# Designing an antibody against a Bacillales integrase/recombinase

An arginine projecting from a helix marked this site on the target, an integrase/recombinase from Bacillales. In the starting antibody Fv, two glutamates and two tyrosines surrounded it. All structures and outcomes here were computed, not measured in experiments.

Target sequence: MNFTQAADDFLMYLEVEKNCSHNTLRSYAYDLKCYKEFLIKQNRSLDLHDLTPSTSCRFVQDQVINHGIKPRTLQRPISCLKSFSQFCSKENYTQVDFMAGIQVPKADKKLDELTN

Starting design: VH: EVQLVQSGAEVKKPGSSVKVSCKASGYTFTRHYMHWVRQAPGQGLEWIGEIDAEDGETNYNQKFKDRATLTVDKSTSTAYMELSSLRSEDTAVYYCAREGKDYTLGPYLDIWGQGTLVTVSS VL: DIQMTQSPSSVSASVGDRVTITCKASQGIGDWLAWYQQKPGKSPKLLIYAAGSLASGVPSRFSDSGSGTDFTLTISSLQPEDFATYFCQQLFNYRATFGGGTKVEIK

Predicted starting complex, target first:
Amino acid sequence: MNFTQAADDFLMYLEVEKNCSHNTLRSYAYDLKCYKEFLIKQNRSLDLHDLTPSTSCRFVQDQVINHGIKPRTLQRPISCLKSFSQFCSKENYTQVDFMAGIQVPKADKKLDELTN
Amino acid sequence: EVQLVQSGAEVKKPGSSVKVSCKASGYTFTRHYMHWVRQAPGQGLEWIGEIDAEDGETNYNQKFKDRATLTVDKSTSTAYMELSSLRSEDTAVYYCAREGKDYTLGPYLDIWGQGTLVTVSS
Amino acid sequence: DIQMTQSPSSVSASVGDRVTITCKASQGIGDWLAWYQQKPGKSPKLLIYAAGSLASGVPSRFSDSGSGTDFTLTISSLQPEDFATYFCQQLFNYRATFGGGTKVEIK
């Protein structure tokens, strides 16, 4: 299953089955776009079977280090991606929960110091 | 027919405010974000902000955050842009523009109003 | 914010010429880009959105290409009605930013 098709299925599911608000759907579409563009930039497969928790950890690091996203701003993207991973598992698009163990990074001095 | 019809041209003095209206017709007003964009004479396009026509939530270009106010009236399908503390550099054509319905494609602006010239002079 | 830089600022061309306009993003934006045409005294009109989709009624002589940071609008055979200013817009996020525009003049 390709990432783009699965993301479209997920957004349709949220719209039709969960009656998510217009603003939530628009925000989640953006979050999925950011993850997809990370995969493309890193020359990674868009096949969902190739996604792992390591992949998602690197995405979070990329957002903080290379895009300057503050840790607390990652709460919504991480929530979106966790919901997406659960949807993909339920639909049998994945064998591995690629969001397993992913948490919002702590906003403290260690995270703000790129020497860690 | 989908249309955005804006209020007429205005001449304002420095320090005053202007409120431009944008009446939508031919589509479901509350299903689309509305954007506001301005164009100074001979210049490019500058984004002012957006408003969700459903709940009135706004997002502004930081340059305009303290002076611009976007609102909607759902009962009349009309969007408003108010700009306060006007200066001569605010002289521009102000456009409303509708965001297309496919939110997976980003904020493409598929229908534009005719524009409202706001002239700020002493 | 994602800055968009257009070049050239203007171009003079003859009817039938192939015209290319470039747009550069300050960061990678995938293929998330729109193009607009603005004729003198008129509002902008959507030409192309998202990966080369032509807006309704736009002639097939208009096309775009590129991904990442470098994008091109092409008019394959310039017509008299194509005399206009063209703008790019990034579609990556919801904080719209536009290129500075390219004025296409007929010789």
């Amino acid at each position: 299953m390709n990432f783009t098709q699965a993301a479209d299925d997920f957004l349709m599911y949220l719209e039709v089955e969960k009656n998510c608000s217009h603003n939530t759907l628009r925000s989640y579409a953006y979050d999925l776009k950011c993850y997809k563009e990370f995969l493309i930039k890193q020359n990674r497969s868009l096949d969902l079977h190739d996604l792992t928790p390591s992949t998602s950890c690197r995405f979070v690091q990329d957002q903080v280090i290379n895009h300057g996203i503050k840790p607390r701003t990652l709460q919504r993207p991480i929530s979106c991606l966790k919901s997406f991973s659960q949807f993909c598992s339920k639909e049998n698009y994945t064998q591995v929960d690629f969001m397993a163990g992913i948490q919002v990074p702590k906003a403290d001095k260690k995270l703000d110091e790129l020497t860690n | 027919e989908v249309q955005l019809v804006q209020s007429g041209a205005e001449v304002k003095k420095p320090g005053s405010s202007v409120k431009v209206s944008c009446k939508a017709s031919g589509y479901t007003f509350t299903r689309h974000y509305m954007h506001w964009v301005r164009q100074a004479p001979g210049q490019g396009l500058e984004w002012i902000g957006e408003i969700d026509a459903e709940d009135g939530e706004t997002n502004y270009n930081q340059k305009f955050k303290d002076r611009a106010t976007l609102t909607v009236d759902k009962s009349t399908s009309t969007a408003y842009m108010e700009l306060s503390s006007l200066r001569s550099e605010d002289t521009a054509v102000y456009y409303c523009a509708r965001e297309g319905k496919d939110y997976t494609l980003g904020p493409y602006l598929d229908i534009w109003g005719q524009g409202t010239l706001v002239t700020v002079s002493s | 914010d994602i800055q968009m830089t257009q070049s050239p600022s203007s171009v003079s061309a003859s009817v039938g010429d192939r015209v290319t306009i470039t747009c550069k993003a300050s960061q990678g934006i995938g293929d998330w880009l729109a193009w607009y045409q603005q004729k003198p005294g008129k509002s902008p009109k959507l030409l192309i959105y998202a990966a080369g989709s032509l807006a309704s009624g736009v002639p097939s002589r208009f096309s775009d290409s590129g991904s990442g940071t470098d994008f091109t609008l092409t008019i394959s055979s310039l017509q008299p009605e194509d005399f206009a200013t063209y703008f790019c817009q990034q579609l990556f996020n919801y904080r719209a930013t536009f290129g500075g525009g390219t004025k296409v003049e007929i010789k």

The prefixes H: and L: denote the antibody's heavy and light chains, and unprefixed residues belong to the target. Numbering is sequential along each chain.

## 1. L:Trp32Phe

The first candidate, L:Trp32Phe, came out about level with the starting design in the prediction. This CDR-L1 tryptophan had rested against Lys33 and donated a hydrogen bond to Glu37. Phenylalanine kept the packing but lacked the indole nitrogen, suggesting that the hydrogen bond added little. The mutation was not carried forward.

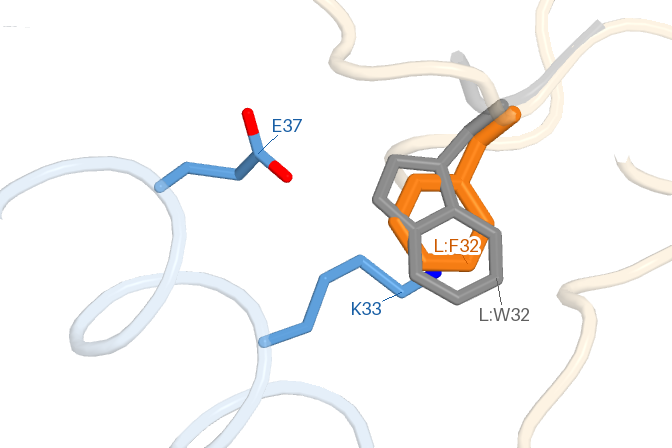
L:Trp32Phe beside Lys33 and Glu37, with the old side chain gray, the new one orange and target residues blue. Dashes in these pictures mark polar contacts in a single prediction; the description keeps to bonds found in a majority of the models.

## 2. L:Phe92Asn

With L:Phe92Asn, the design fell far behind in the prediction. The CDR-L3 phenylalanine had lain against Tyr30, Lys33, Cys34 and Glu37 while its backbone hydrogen-bonded to Lys33. The candidate could not be placed reliably on the target, probably because a small polar amide could not replace that broad ring.

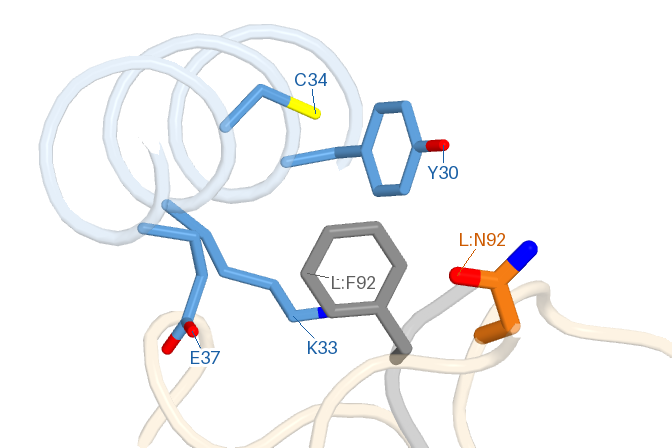
L:Phe92Asn with Tyr30, Lys33, Cys34 and Glu37.

## 3. H:His32Tyr

H:His32Tyr came out far behind the starting design. The histidine, in CDR-H1, had made no persistent contact with the target, yet replacing it left no dependable model of the complex. The contacts did not explain this result.

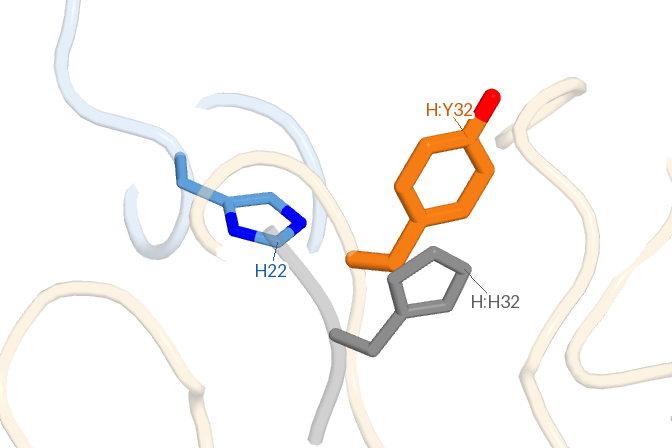
H:His32Tyr with the target's His22.

## 4. L:Gly30Tyr

L:Gly30Tyr put the design far behind in the prediction. This CDR-L1 glycine had only grazed Glu37, and with tyrosine the binding arrangement became uncertain. A bulky ring may have crowded the target helix, or the loop may have needed glycine's backbone freedom.

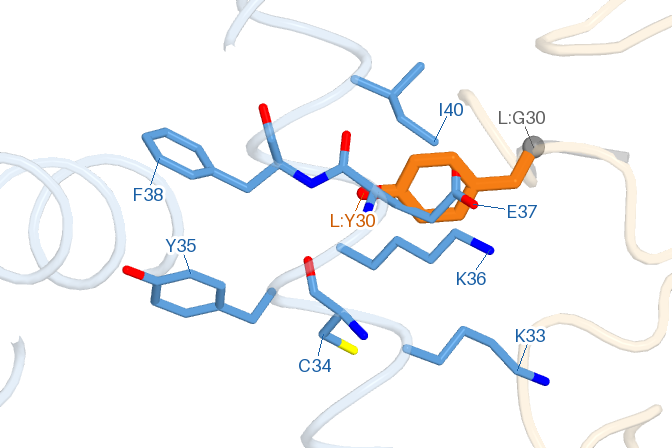
L:Gly30Tyr laid onto the earlier design's pose, near target residues including Lys33, Lys36, Glu37 and Ile40.

## 5. H:Tyr103Phe/L:Phe92Tyr

The pair H:Tyr103Phe/L:Phe92Tyr finished far behind the starting design. It removed a hydroxyl from the CDR-H3 ring that had touched Leu11, Leu25, Arg26 and Ala29, and added one to the CDR-L3 ring beside Tyr30 and Cys34. No convincing complex emerged. Burying a hydroxyl without a partner can be costly, but this candidate alone could not separate the two mutations.

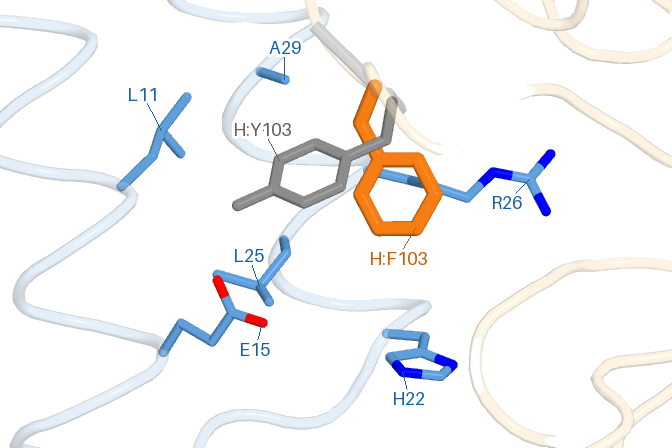
H:Tyr103Phe among Leu11, Glu15, His22, Leu25, Arg26 and Ala29.

## 6. H:His35Glu/L:Gly30Lys

H:His35Glu/L:Gly30Lys also came out far behind. Both original residues had been marginal contacts, H:His35 of CDR-H1 brushing Arg26 and L:Gly30 brushing Glu37. Although each new charge was opposite to that of its target neighbor, the antibody found no clear placement. Charge matching was apparently insufficient, and either mutation could have been responsible.

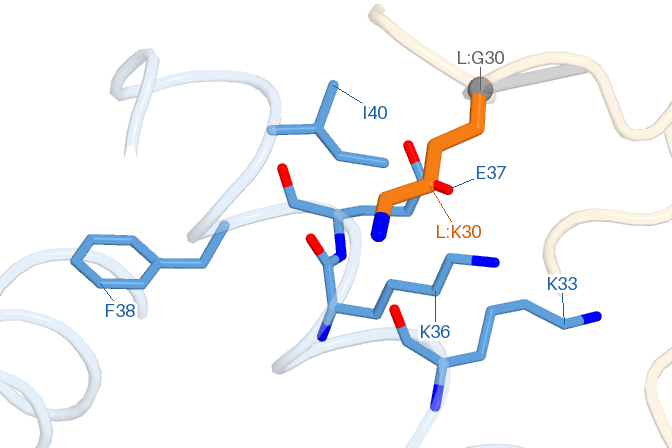
L:Gly30Lys laid onto the earlier design's pose, with Lys33, Lys36, Glu37, Phe38 and Ile40.

## 7. H:Glu99Trp

For H:Glu99Trp, the prediction was far behind that for the starting design. The CDR-H3 glutamate had formed a salt bridge with Arg26. Tryptophan put a large neutral ring in place of that charge, which plausibly explained why no reliable complex was obtained.

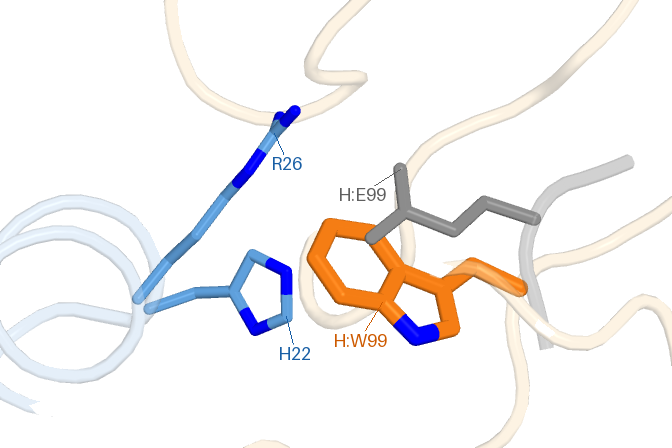
H:Glu99Trp with His22 and Arg26.

## 8. H:Gly106Lys

The H:Gly106Lys candidate trailed far behind in the prediction. The glycine, in CDR-H3, had made only glancing contact with Lys33, and the mutant had no well-defined position on the target. Repulsion between the two lysines was one possible cause, and the length of the new side chain another.

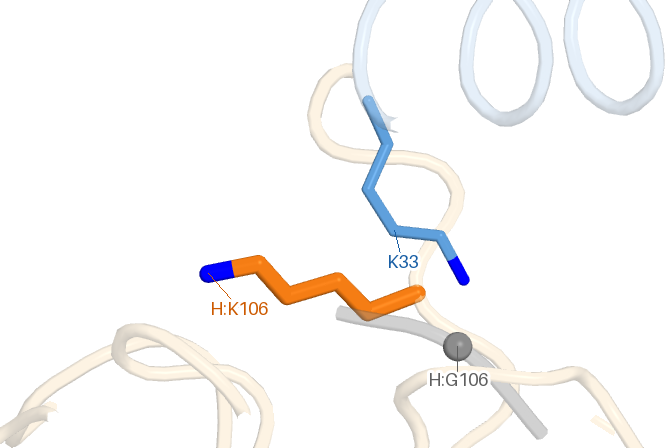
H:Gly106Lys with the target's Lys33.

## 9. H:Glu50Asp/L:Tyr94Phe

Together, H:Glu50Asp/L:Tyr94Phe left the design far behind. Both residues had held Arg26: H:Glu50 of CDR-H2 through a salt bridge, and L:Tyr94 of CDR-L3 through packing and a hydrogen bond to the arginine's backbone. With the acid shortened and the hydroxyl gone, the complex could not be modelled with confidence. Arg26 may have required precise geometry, though neither mutation was isolated here.

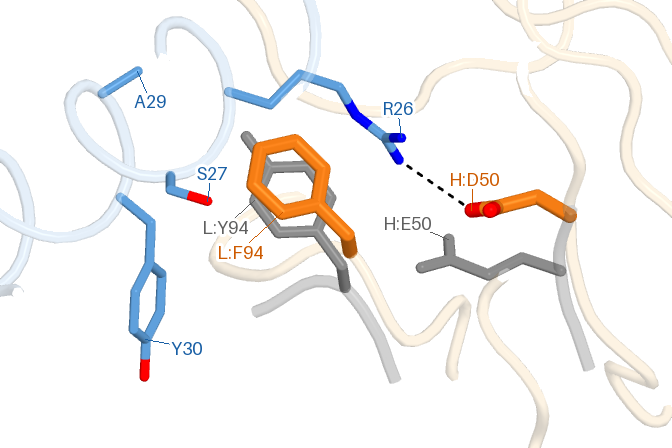
H:Glu50Asp/L:Tyr94Phe with Arg26, Ser27, Ala29 and Tyr30.

## 10. H:Tyr103Phe

On its own, H:Tyr103Phe came out ahead in the prediction and became the best design so far. The ring kept Leu25 and Arg26 but exchanged Leu11 and Ala29 for His22. Elsewhere, H:Glu54 gained contact with His22, and H:Thr104 with Leu11. Losing the hydroxyl may have let the loop settle differently against this partly nonpolar surface. The result also implicated L:Phe92Tyr, alone or in combination, in the outcome of candidate 5.

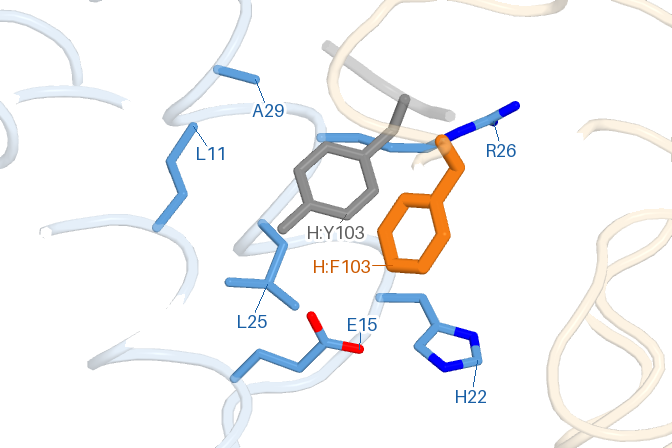
H:Tyr103Phe with Leu11, Glu15, His22, Leu25, Arg26 and Ala29.

## 11. L:Leu91Lys

Added to that design, L:Leu91Lys came out far behind. The CDR-L3 leucine had hydrogen-bonded to Lys33 through its backbone. Lysine could in principle do the same, yet no trustworthy complex resulted. The leucine side chain may have supported the loop, or positive charge may have been unwelcome near Lys33.

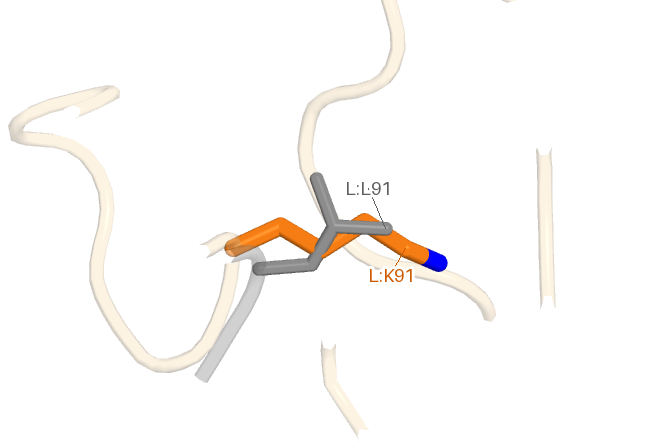
L:Leu91Lys laid onto the earlier design's pose, with no target residue close enough to draw.

## 12. H:His32Tyr/H:Gly106Asp

H:His32Tyr/H:Gly106Asp moved far ahead of the best design so far, and both mutations were carried forward. Neither new side chain touched the target consistently. Instead, the CDR-H3 contacts shifted: H:Leu105 gained Ala7, Leu11 and Ala29, while H:Phe103 left His22, Leu25 and Arg26.

The benefit therefore seemed indirect, perhaps from a loop shape that brought leucine onto a nonpolar patch. Aspartate may also have suited the surroundings of Lys33 better than lysine had. However, H:Gly106Asp was never tested alone, and H:His32Tyr had fared poorly in a different background, so neither could take sole credit.

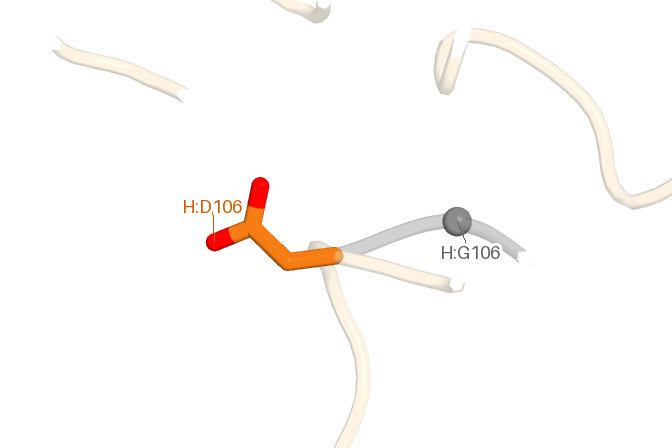
H:Gly106Asp with the old binder laid onto the new pose and no target residue close enough to draw.

## 13. H:Tyr33Pro/L:Ile29Arg

With H:Tyr33Pro/L:Ile29Arg, the candidate dropped far behind the best design so far. H:Tyr33 of CDR-H1 had leaned on His22 and Arg26, whereas L:Ile29 of CDR-L1 had scarcely reached Glu37. No credible binding arrangement remained. Proline removed an aromatic contact and constrained the backbone, while arginine put charge in a normally inward-facing position, and either could have done the damage.

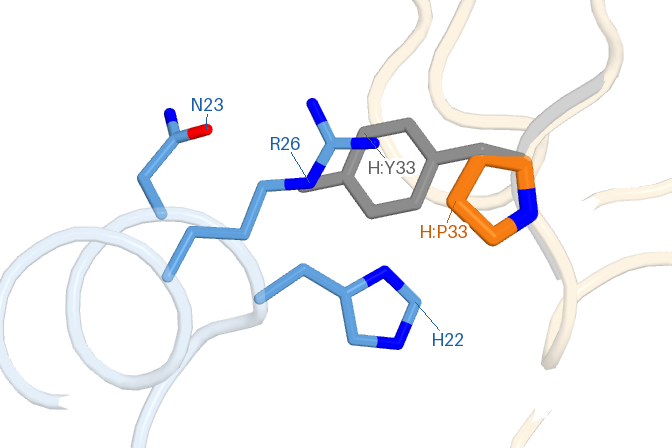
H:Tyr33Pro laid onto the earlier design's pose, with His22, Asn23 and Arg26.

## 14. L:Trp32Phe

Applied to candidate 12, L:Trp32Phe came out ahead in the prediction and was kept. The tryptophan had by now lost its hydrogen bond to Glu37, and both rings lay against Lys33 and Lys36. The changes appeared at H:Leu105, which gained a backbone hydrogen bond to Asp8 and contact with Leu32 while losing Leu11. The smaller ring may have let CDR-H3 adjust. The same mutation had been neutral in candidate 1, so its value depended on the surrounding design.

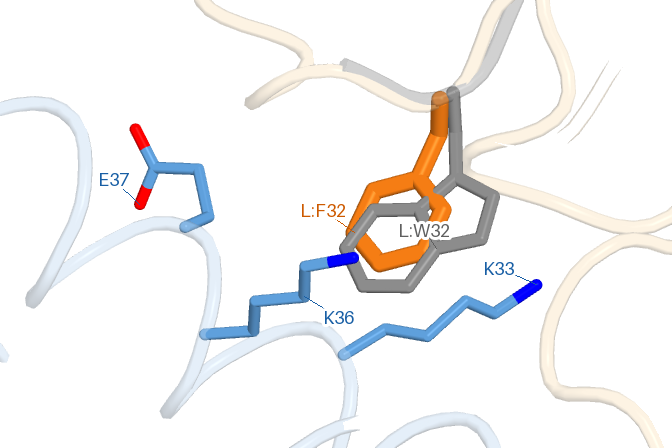
L:Trp32Phe with Lys33, Lys36 and Glu37.

## 15. H:Leu105Ala

H:Leu105Ala landed far behind the best design so far. This CDR-H3 leucine had nestled among Ala7, Ala29, Leu32 and Lys33, with backbone hydrogen bonds to Asp8 and Lys33. Alanine retained no stable contact. Since even the backbone bonds disappeared, the larger side chain probably anchored this stretch of loop.

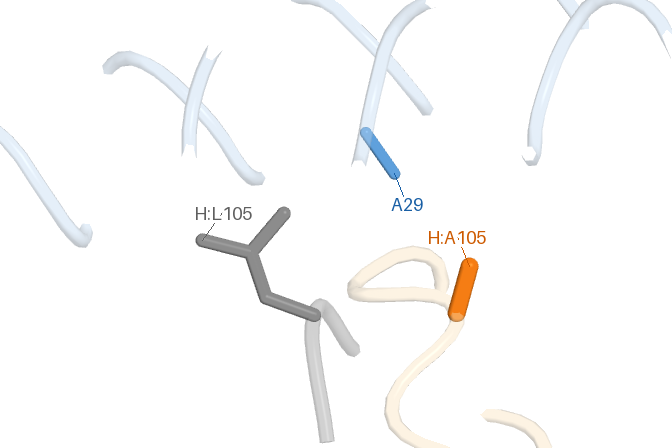
H:Leu105Ala near Ala29, with the old binder laid onto the new pose.

## 16. L:Tyr94Phe

Tested singly, L:Tyr94Phe came out behind in the prediction and was not kept. The CDR-L3 ring still met Arg26 and added Tyr30, but the hydrogen bond to the Arg26 backbone was lost. The extra packing apparently did not compensate. The setback was smaller than in candidate 9, hinting that H:Glu50Asp had contributed there, although the backgrounds differed.

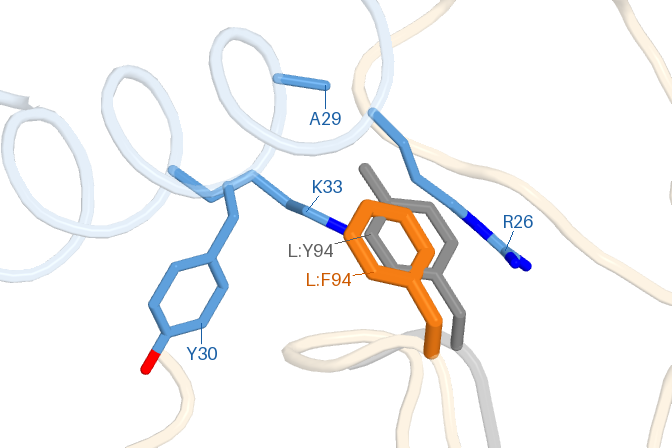
L:Tyr94Phe with Arg26, Ala29, Tyr30 and Lys33.

## What the predictions favored

The best design overall was candidate 14, which carried H:His32Tyr/H:Tyr103Phe/H:Gly106Asp/L:Trp32Phe. It came out far ahead of the start, with a confidently predicted interface.

Final design: VH: EVQLVQSGAEVKKPGSSVKVSCKASGYTFTRYYMHWVRQAPGQGLEWIGEIDAEDGETNYNQKFKDRATLTVDKSTSTAYMELSSLRSEDTAVYYCAREGKDFTLDPYLDIWGQGTLVTVSS VL: DIQMTQSPSSVSASVGDRVTITCKASQGIGDFLAWYQQKPGKSPKLLIYAAGSLASGVPSRFSDSGSGTDFTLTISSLQPEDFATYFCQQLFNYRATFGGGTKVEIK

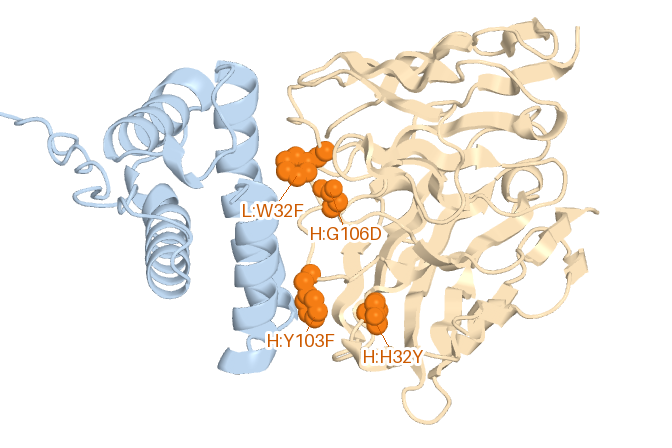
The final complex, with the target pale blue, the binder pale orange and side chains differing from the start as orange spheres.

The predictions favored enclosing Arg26 with acids and aromatic rings: salt bridges from H:Glu50 and H:Glu99, packing from H:Tyr33, and a hydroxyl on L:Tyr94 to reach the target backbone. Around Lys33, they favored phenylalanine at L:32 and L:92, with backbone hydrogen bonds from L:Leu91, L:Phe92 and H:Leu105. The patch formed by Ala7, Ala29 and Leu32 called for a substantial nonpolar side chain, supplied by H:Leu105.

Mostly polar contacts completed the modelled interface. H:Arg31 and H:Lys101 paired with Glu15, L:Asp31 paired with Lys36, and acidic CDR-H2 residues met His22 and Asn23, while H:Phe103 ended up against Met12 and Glu15.

The predictions argued against disturbing the partners of Arg26, shrinking H:Leu105, making L:92 polar, adding bulk at L:30, or placing lysine at H:106 or L:91. They favored keeping those anchors while adjusting the residues in and around CDR-H3, where a mutation's effect could depend on the others already present.